# Shaping a minibinder for a Flavobacterium DUF3168 protein

How can one small protein cover a surface that is partly greasy and partly charged? This site on a DUF3168 domain-containing protein from Flavobacterium mixes proline, isoleucine and methionine with acidic loops, basic side chains and exposed backbone. A partner has to shelter the hydrocarbon while replacing the hydrogen bonds that polar groups lose when water is displaced.

Target sequence: MKEVSRKLFEFLTAQSAFTDVIGEIDGVRKLYPIIADSDTPLPFSTYRLREQDGETKDCSAYIITLAAYFNDYDQALDFSDAMTPLIKKKYEWFNSEPEYDEVTSFYISFINFKINN

Starting binder, a helical protein of 92 residues: GPELEKLKALRKGGKYAEAIPLGKRLIPELQKAGVKDKASFNAQTFVYNQNFDVYLRDPDSSDGELAKHHKAMEKYSDEQYAKMKKEKLNNN

In silico complex, binder last:
């Protein structure tokens, strides 16, 4: 899990499509594991890591759910459209699903893909 | 609070072996107090995020420890989301 977390961070922060949208607070990227606090200004991003069960290919594959949070649906669409080809080029991409979350009232760009460790 | 600042300083100074026990103690204390308002939510979320970073950077911590912490964070996040959903339904 540690190595995949480092690979993910290095990959995302190398992409101008990511860094131009997901900025920093006090030199810290607004990219958080799983949850961000309520004072985090939009846009921000979270990620989840799930070990892929039943895979026997040397036991190190992780399903990544990358989420980016916006006040605006077009911004969520633009992020998805910019990031999807970059992820496809390097990793096994499953889907990209921009949506509105009624509970949080955010427009969220979800991108699901796999990182082999 | 002063213990949250200590946790931040230990992490910044690379003292991960000291930071992990402090963070592990703070999480149950914050859980006992509960998420009652914005300030308590932000404090608990901060400790979870700092401990994730500490586990990630500590060469003496295992992948299994990070995975357990990630699972605890998923549970915490799901609980907060469920609370928000309940409050929204009650206000609508």
């Amino acid at each position: 899990m540690k190595e995949v977390s480092r690979k993910l961070f290095e990959f995302l922060t190398a992409q101008s499509a990511f860094t131009d949208v997901i900025g920093e607070i006090d030199g810290v990227r607004k990219l958080y594991p799983i949850i961000a606090d309520s004072d985090t200004p939009l846009p921000f991003s979270t990620y989840r890591l799930r070990e892929q069960d039943g895979e026997t290919k040397d036991c190190s594959a992780y399903i990544i759910t990358l989420a980016a949070y916006f006040n605006d649906y077009d911004q969520a669409l633009d992020f998805s459209d910019a990031m999807t080809p970059l992820i496809k080029k390097k990793y096994e991409w499953f889907n990209s699903e921009p949506e509105y979350d009624e509970v949080t009232s955010f427009y969220i760009s979800f991108i699901n893909f796999k990182i082999n460790n | 609070g002063p213990e949250l600042e200590k946790l931040k300083a230990l992490r910044k100074g690379g003292k991960y072996a000291e930071a992990i026990p402090l963070g592990k103690r703070l999480i149950p204390e914050l859980q006992k107090a509960g998420v009652k308002d914005k300030a308590s939510f932000n404090a608990q979320t901060f400790v979870y995020n700092q401990n994730f970073d500490v586990y990630l950077r500590d060469p003496d911590s295992s992948d299994g420890e990070l995975a357990k912490h990630h699972k605890a964070m998923e549970k915490y996040s799901d609980e907060q989301y469920a609370k928000m959903k309940k409050e929204k339904l009650n206000n609508n």

Everything said here about structures and binding comes from computational prediction, with nothing measured. Each round makes one substitution in the current lead, which at first is the starting binder.

## Round 1: His70Trp

Q: What happens when His70Trp puts a larger ring on the binder's helix 4?

A: The design is predicted to bind worse, so histidine stays. His70 sits among the target's Met1, Ile34, Arg48 and Leu49 and hydrogen-bonds to the Leu49 backbone. Tryptophan also reaches target Pro33 and Tyr47, but that bond disappears, as does the salt bridge from binder Glu74 to target Arg48. Wider contact apparently cannot repay the polar losses.

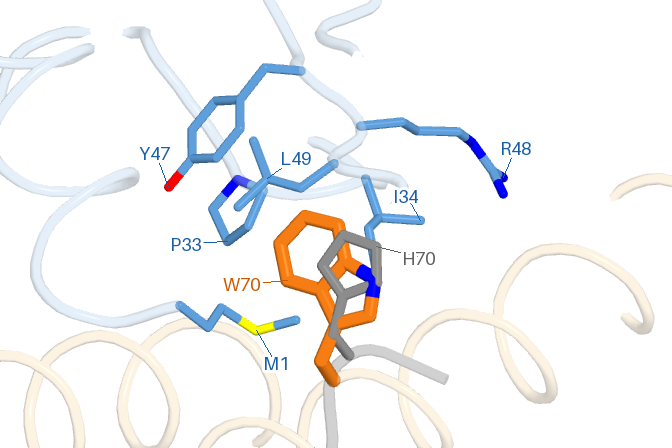
His70Trp, with the old side chain gray, the new one orange, and target Met1, Pro33, Ile34, Tyr47, Arg48 and Leu49 blue. In every panel, a dashed line is a polar contact in that particular model; the text counts only contacts that most of the models share.

## Round 2: Thr45Arg

Q: How does Thr45Arg, in helix 3, fare?

A: Predicted affinity falls, and the substitution is dropped. Compact threonine lies along target Ile35, Ala36 and Asp37, whereas arginine meets only Ile35 and forms no salt bridge with the aspartate. Binder Phe41 also loses its hold on this loop, suggesting that the long side chain disturbs a close fit.

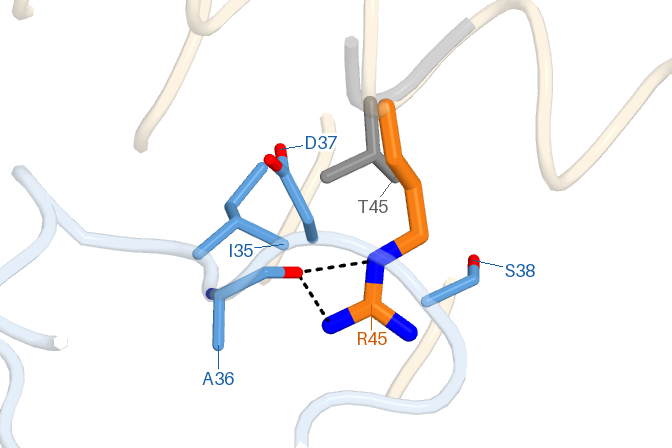
Thr45Arg beside target Ile35, Ala36, Asp37 and Ser38.

## Round 3: Tyr76Pro

Q: What does Tyr76Pro do in helix 4?

A: It gives a far poorer predicted binder and is discarded. Tyrosine rests against target Ile35, but the proline variant cannot be placed reliably on the target. Proline lacks the backbone NH that a helix uses for hydrogen bonding, so a distorted helix is a plausible cause.

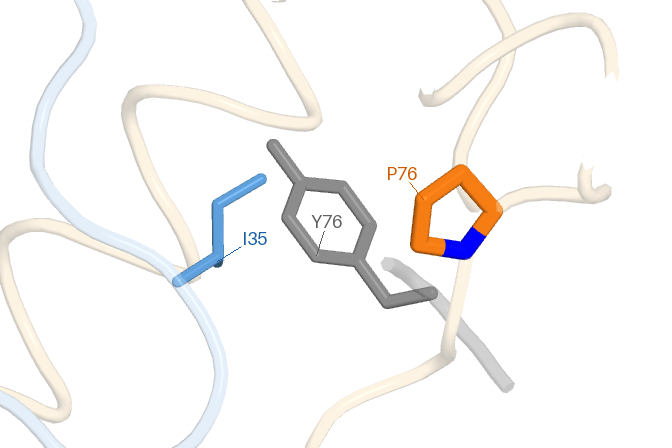
Tyr76Pro with target Ile35.

## Round 4: Lys88Leu

Q: Near the end of helix 4, what follows from Lys88Leu?

A: Predicted affinity hardly moves, and the current lead stands. Lysine hydrogen-bonds to the target's Glu102 backbone and to Ser105 while touching Val103. Leucine only grazes Glu102 and Val103. Those peripheral bonds may be worth little because water competes for them.

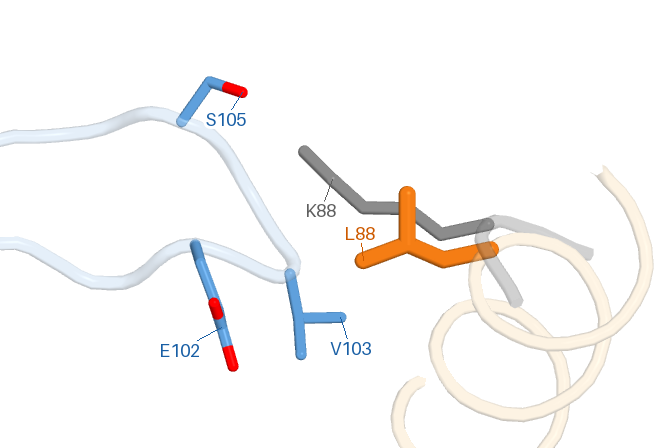
Lys88Leu near target Glu102, Val103 and Ser105.

## Round 5: Asn51Leu

Q: What is the effect of Asn51Leu in helix 3?

A: It is predicted to improve binding, and this design becomes the current lead. Neither residue touches the target consistently. Elsewhere, binder Asn49 gains a hydrogen bond to target Asp37, binder Asn42 shifts its packing from Asp37 to Ser38, and binder Phe41 loosens from both. These mixed changes do not explain the gain. Leucine favors helices more than asparagine does, so it may steady the binder itself.

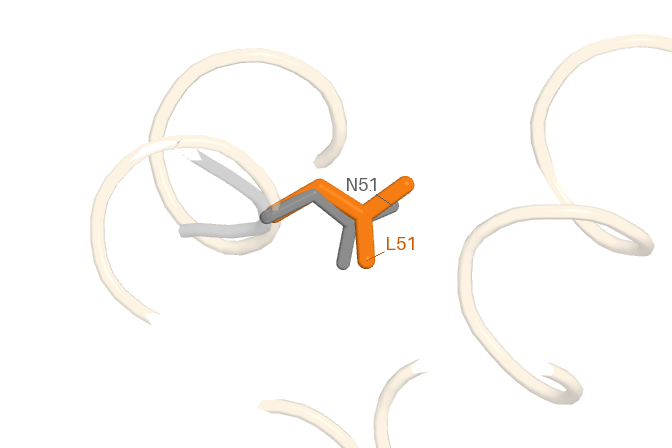
Asn51Leu, with no target residue near enough to draw.

## Round 6: Asp58Gly

Q: How does the binder respond to Asp58Gly, in the loop between helices 3 and 4?

A: The predicted effect is negative, so aspartate remains. Both residues use their backbone to hydrogen-bond with target Lys2. However, binder Tyr55 loses its own backbone bond to Lys2, and binder Phe52 parts from target Tyr47. Glycine's flexibility may loosen the neighboring helix end.

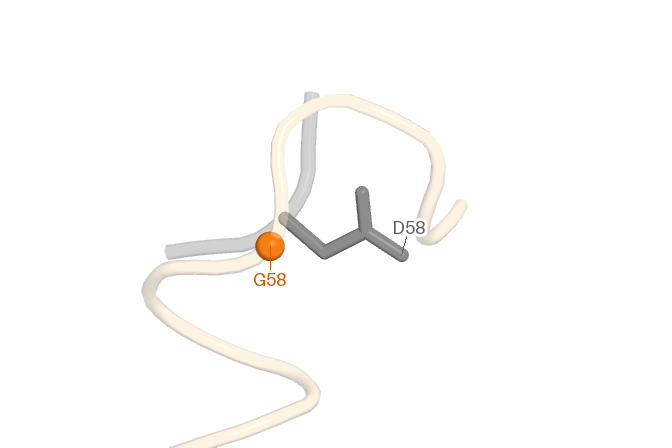
Asp58Gly, with no target residue within drawing range.

## Round 7: Lys32Arg

Q: What comes of Lys32Arg in helix 2?

A: Predicted binding is about the same, and lysine is kept. The swap preserves a positive charge at a position where neither side chain has a lasting contact with the target.

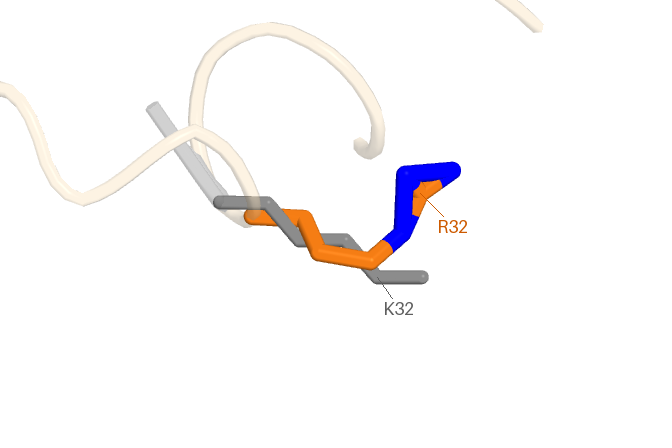
Lys32Arg, with the target too distant to appear.

## Round 8: Asn42Gln

Q: Asn42Gln lengthens an amide side chain on helix 3. With what result?

A: The predicted effect is neutral, leaving the current lead in place. Both amides touch target Ser38, but the hydrogen bond moves from Ser38 to Asp39. This polar loop seems to offer alternative partners of similar value.

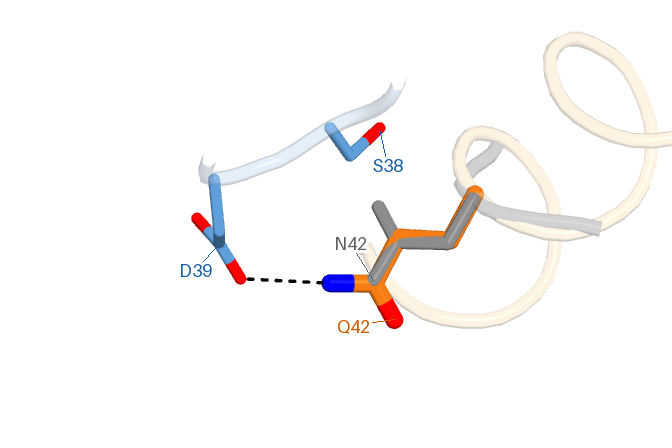
Asn42Gln beside target Ser38 and Asp39.

## Round 9: His70Met

Q: How does His70Met, with its flexible side chain, fare on helix 4?

A: It is predicted to impair binding and is set aside. Methionine still touches target Met1, Ile34 and Leu49 but gives up the Arg48 contact and the Leu49 backbone bond. Binder Met73 gains contact with target Ile34, while binder Phe52 leaves target Tyr47 and binder Glu74 loses its salt bridge to Arg48. The polar losses echo those with tryptophan, suggesting a shared cause.

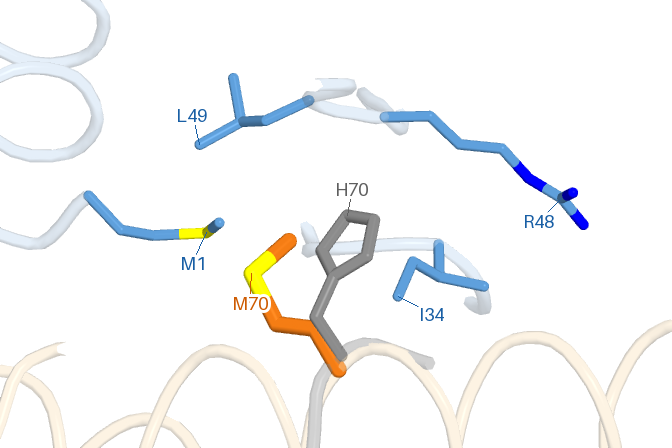
His70Met among target Met1, Ile34, Arg48 and Leu49.

## Round 10: Phe41His

Q: What happens when Phe41His places a more polar ring on helix 3?

A: Predicted affinity holds level, and phenylalanine stays. In this background either ring merely brushes target Ser38. Binder Met73 picks up contact with target Ile34, and binder Ser77 a hydrogen bond to target Arg48, without evident benefit.

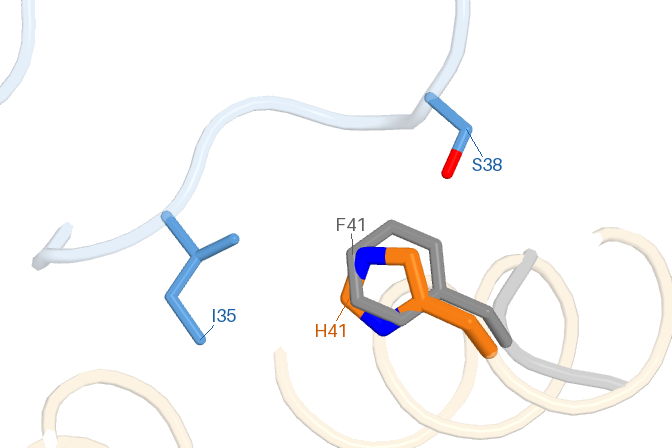
Phe41His with target Ile35 and Ser38.

## Round 11: Asn49Leu

Q: What does Asn49Leu do in helix 3?

A: Predicted affinity rises, and Leu49 joins Leu51 in the current lead. Asparagine hydrogen-bonds to the target's Ile35 backbone and to Asp37, whereas leucine lies against target Tyr32 and Pro33. Burying hydrocarbon against those rings plausibly pays more than bonds that water could also supply.

Neighbors adjust too, and may contribute. Binder Phe41 regains target Asp37 and Ser38, and binder Lys38 settles against Ser38, while binder Asn42 and Thr45 lose packing with Ser38 and Ile35, respectively.

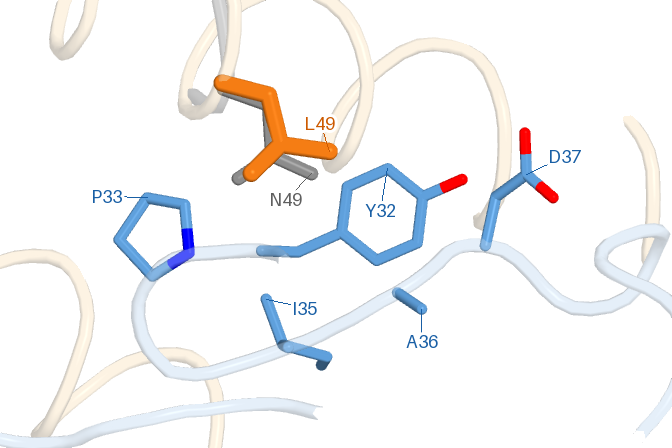
Asn49Leu with target Tyr32, Pro33, Ile35, Ala36 and Asp37.

## Round 12: Tyr76Trp

Q: What follows from Tyr76Trp in helix 4?

A: The variant is an equally good predicted binder and is not adopted. Either aromatic ring covers target Ile35, although with tryptophan binder Ser77 loses its hydrogen bond to target Arg48. This tolerance fits the idea that proline's problem lies in backbone geometry or lost packing.

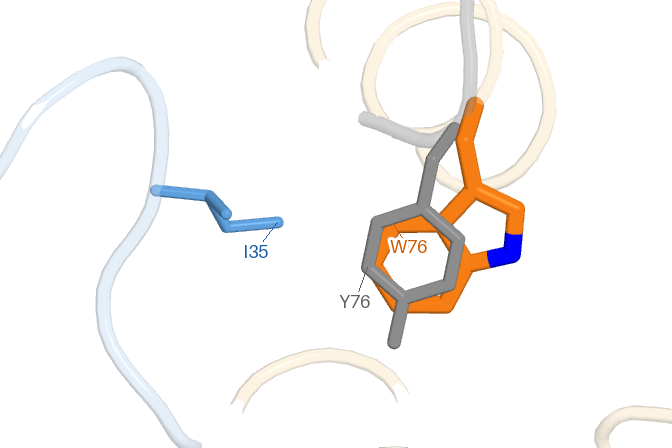
Tyr76Trp beside target Ile35.

## Round 13: Ser77Ala

Q: Ser77Ala removes a hydroxyl from helix 4. What is the outcome?

A: Predicted binding is essentially unchanged, so serine remains. Alanine keeps the contact with target Ile35 but cannot hydrogen-bond to target Arg48. As in the previous round, that bond appears dispensable.

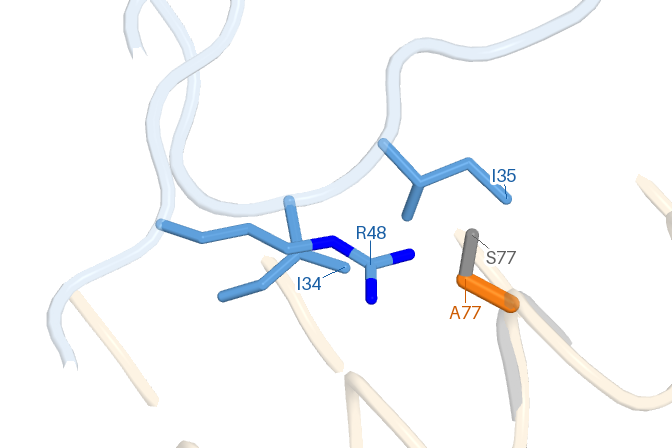
Ser77Ala near target Ile34, Ile35 and Arg48.

## Round 14: His70Tyr

Q: How does the binder respond to His70Tyr in helix 4?

A: It is predicted to bind about as well, and the current lead keeps histidine. Tyrosine loses contact with target Arg48 but retains Met1, Ile34 and Leu49, including the Leu49 backbone bond. Binder Thr45 regains target Ile35, while binder Asp63 and Glu74 lose packing with target Lys2 and Arg48, respectively.

Unlike tryptophan and methionine, tyrosine costs neither the backbone bond nor a Glu74 salt bridge. Either difference could explain why it is tolerated.

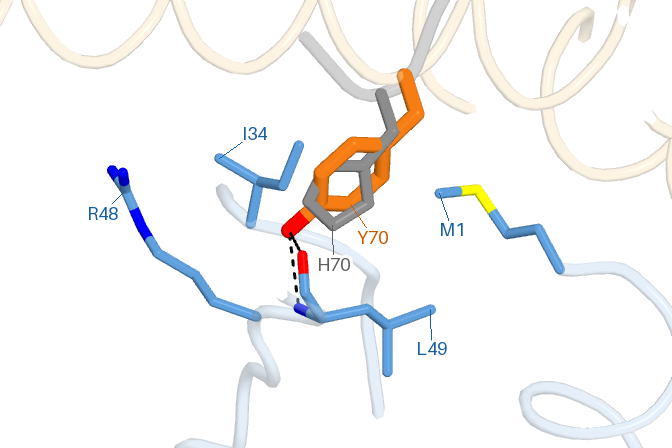
His70Tyr among target Met1, Ile34, Arg48 and Leu49.

## Round 15: Ser62Thr

Q: What comes of Ser62Thr, in the loop before helix 4?

A: The predicted effect is negligible, and serine stays. Both residues only skim target Lys2, so the added methyl has little to engage. Binder Asp63 loses packing against target Met1 at no apparent cost.

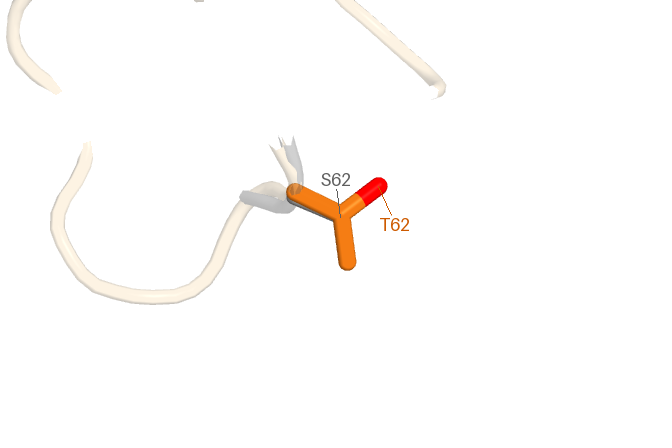
Ser62Thr, with no target residue close enough to show.

## Round 16: Asp63Asn

Q: What happens when Asp63Asn removes a charge at the start of helix 4?

A: Predicted affinity stays much the same, and aspartate is retained. Asparagine preserves the hydrogen bonds to the backbone of target Met1 and Lys2, though it stops packing against Met1. Hydrogen bonding seems more relevant here than negative charge.

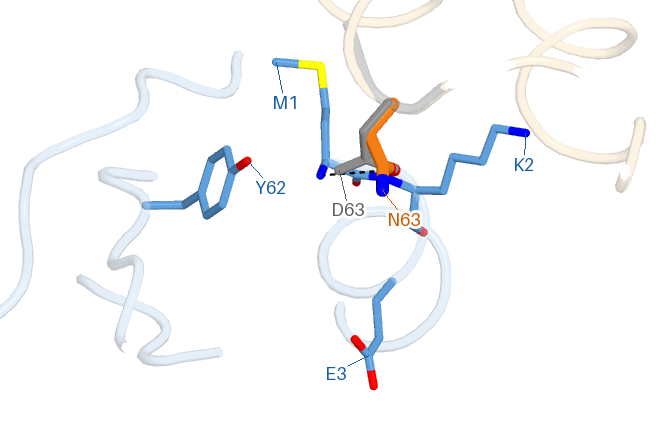
Asp63Asn with target Met1, Lys2, Glu3 and Tyr62.

## Round 17: Ser62Met

Q: How does Ser62Met fare in the loop before helix 4?

A: It makes no real difference to predicted binding and is left out. Despite its length, methionine has only the same glancing contact with target Lys2, apparently finding no hydrophobic patch. Binder Asp63 loses its packing against that lysine.

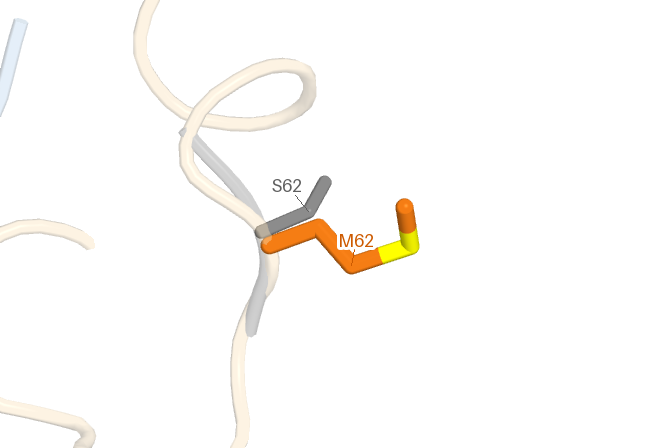
Ser62Met, with no target residue near enough to include.

## Round 18: Lys38Arg

Q: What is the effect of Lys38Arg in helix 3?

A: The design is a comparable predicted binder, so lysine stays. Both cations touch target Ser38 and form a salt bridge with target Asp39. Arginine adds a hydrogen bond to the Ser38 backbone, which seems to offer little more.

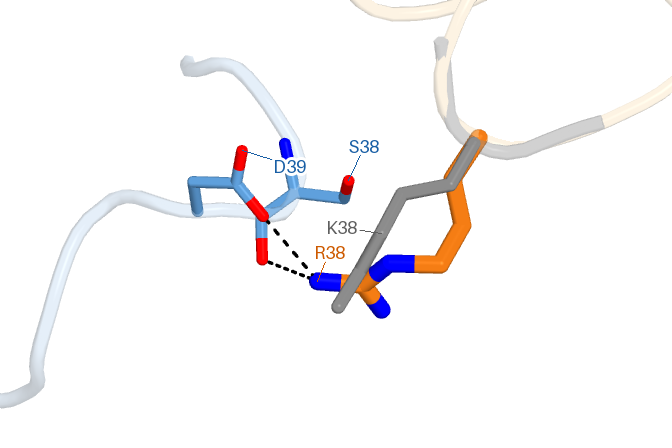
Lys38Arg beside target Ser38 and Asp39.

## Round 19: Lys85Ser

Q: Lys85Ser shortens a side chain on helix 4. With what result?

A: Predicted affinity is about level, and the current lead stands. Serine still touches target Val103, suggesting that lysine's length and charge are unnecessary here. Binder Glu74 loses packing against target Arg48 without a clear penalty.

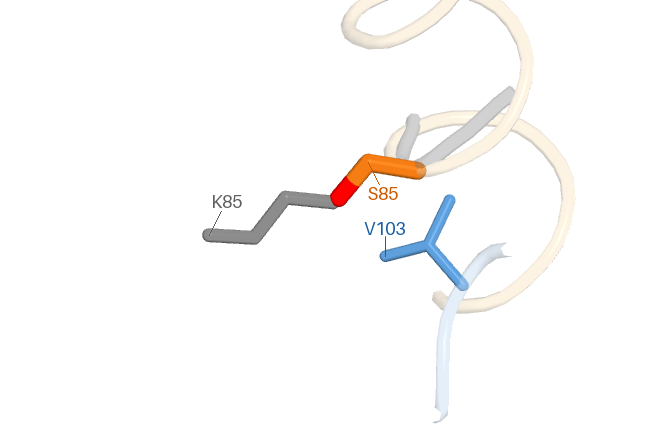
Lys85Ser with target Val103.

## The resulting design

The best design overall carries Asn51Leu and Asn49Leu. It is predicted to bind far better than the starting binder, and its interface is modelled with confidence.

Final sequence: GPELEKLKALRKGGKYAEAIPLGKRLIPELQKAGVKDKASFNAQTFVYLQLFDVYLRDPDSSDGELAKHHKAMEKYSDEQYAKMKKEKLNNN

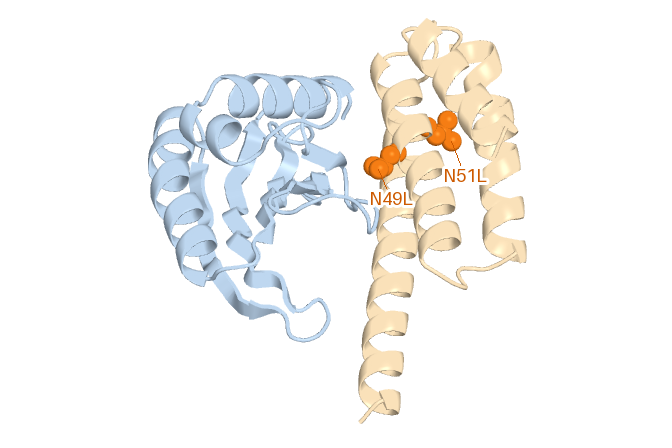
The whole final complex, with the target pale blue, the binder pale orange, and the side chains from Asn49Leu and Asn51Leu as orange spheres.

## What this target wants from a binder

The predictions favor an interface carried by binder helices 3 and 4 and the loop between them. On helix 3, they favor leucine at 49, against target Tyr32 and Pro33, and leucine at 51, which probably acts through the binder's own structure. Along the target loop from Ile35 to Asp39, they prefer compact threonine to arginine at binder position 45, and accept either amide at 42 and either lysine or arginine at 38.

On helix 4, they favor a ring at 70 that can hydrogen-bond to the target's Leu49 backbone, as histidine and tyrosine do, with binder Glu74 paired to target Arg48. An aromatic residue at 76 and a small one at 77 suit target Ile35, while aspartate or asparagine at 63 engages the target's N-terminal backbone. Binder Phe52, Leu56, Leu66, Met73, Asp78 and Tyr81 also line the modelled interface, but their preferences are untested.

The predictions argue against proline at 76, glycine at 58, arginine at 45, and tryptophan or methionine at 70. They are largely indifferent to the substitutions tried at 32, 41, 62, 85 and 88. Overall, they favor hydrocarbon against the target's Tyr32 and Pro33 rings, polar partners for its Arg48 and the Leu49 backbone, and a binder backbone firm enough to hold both in place.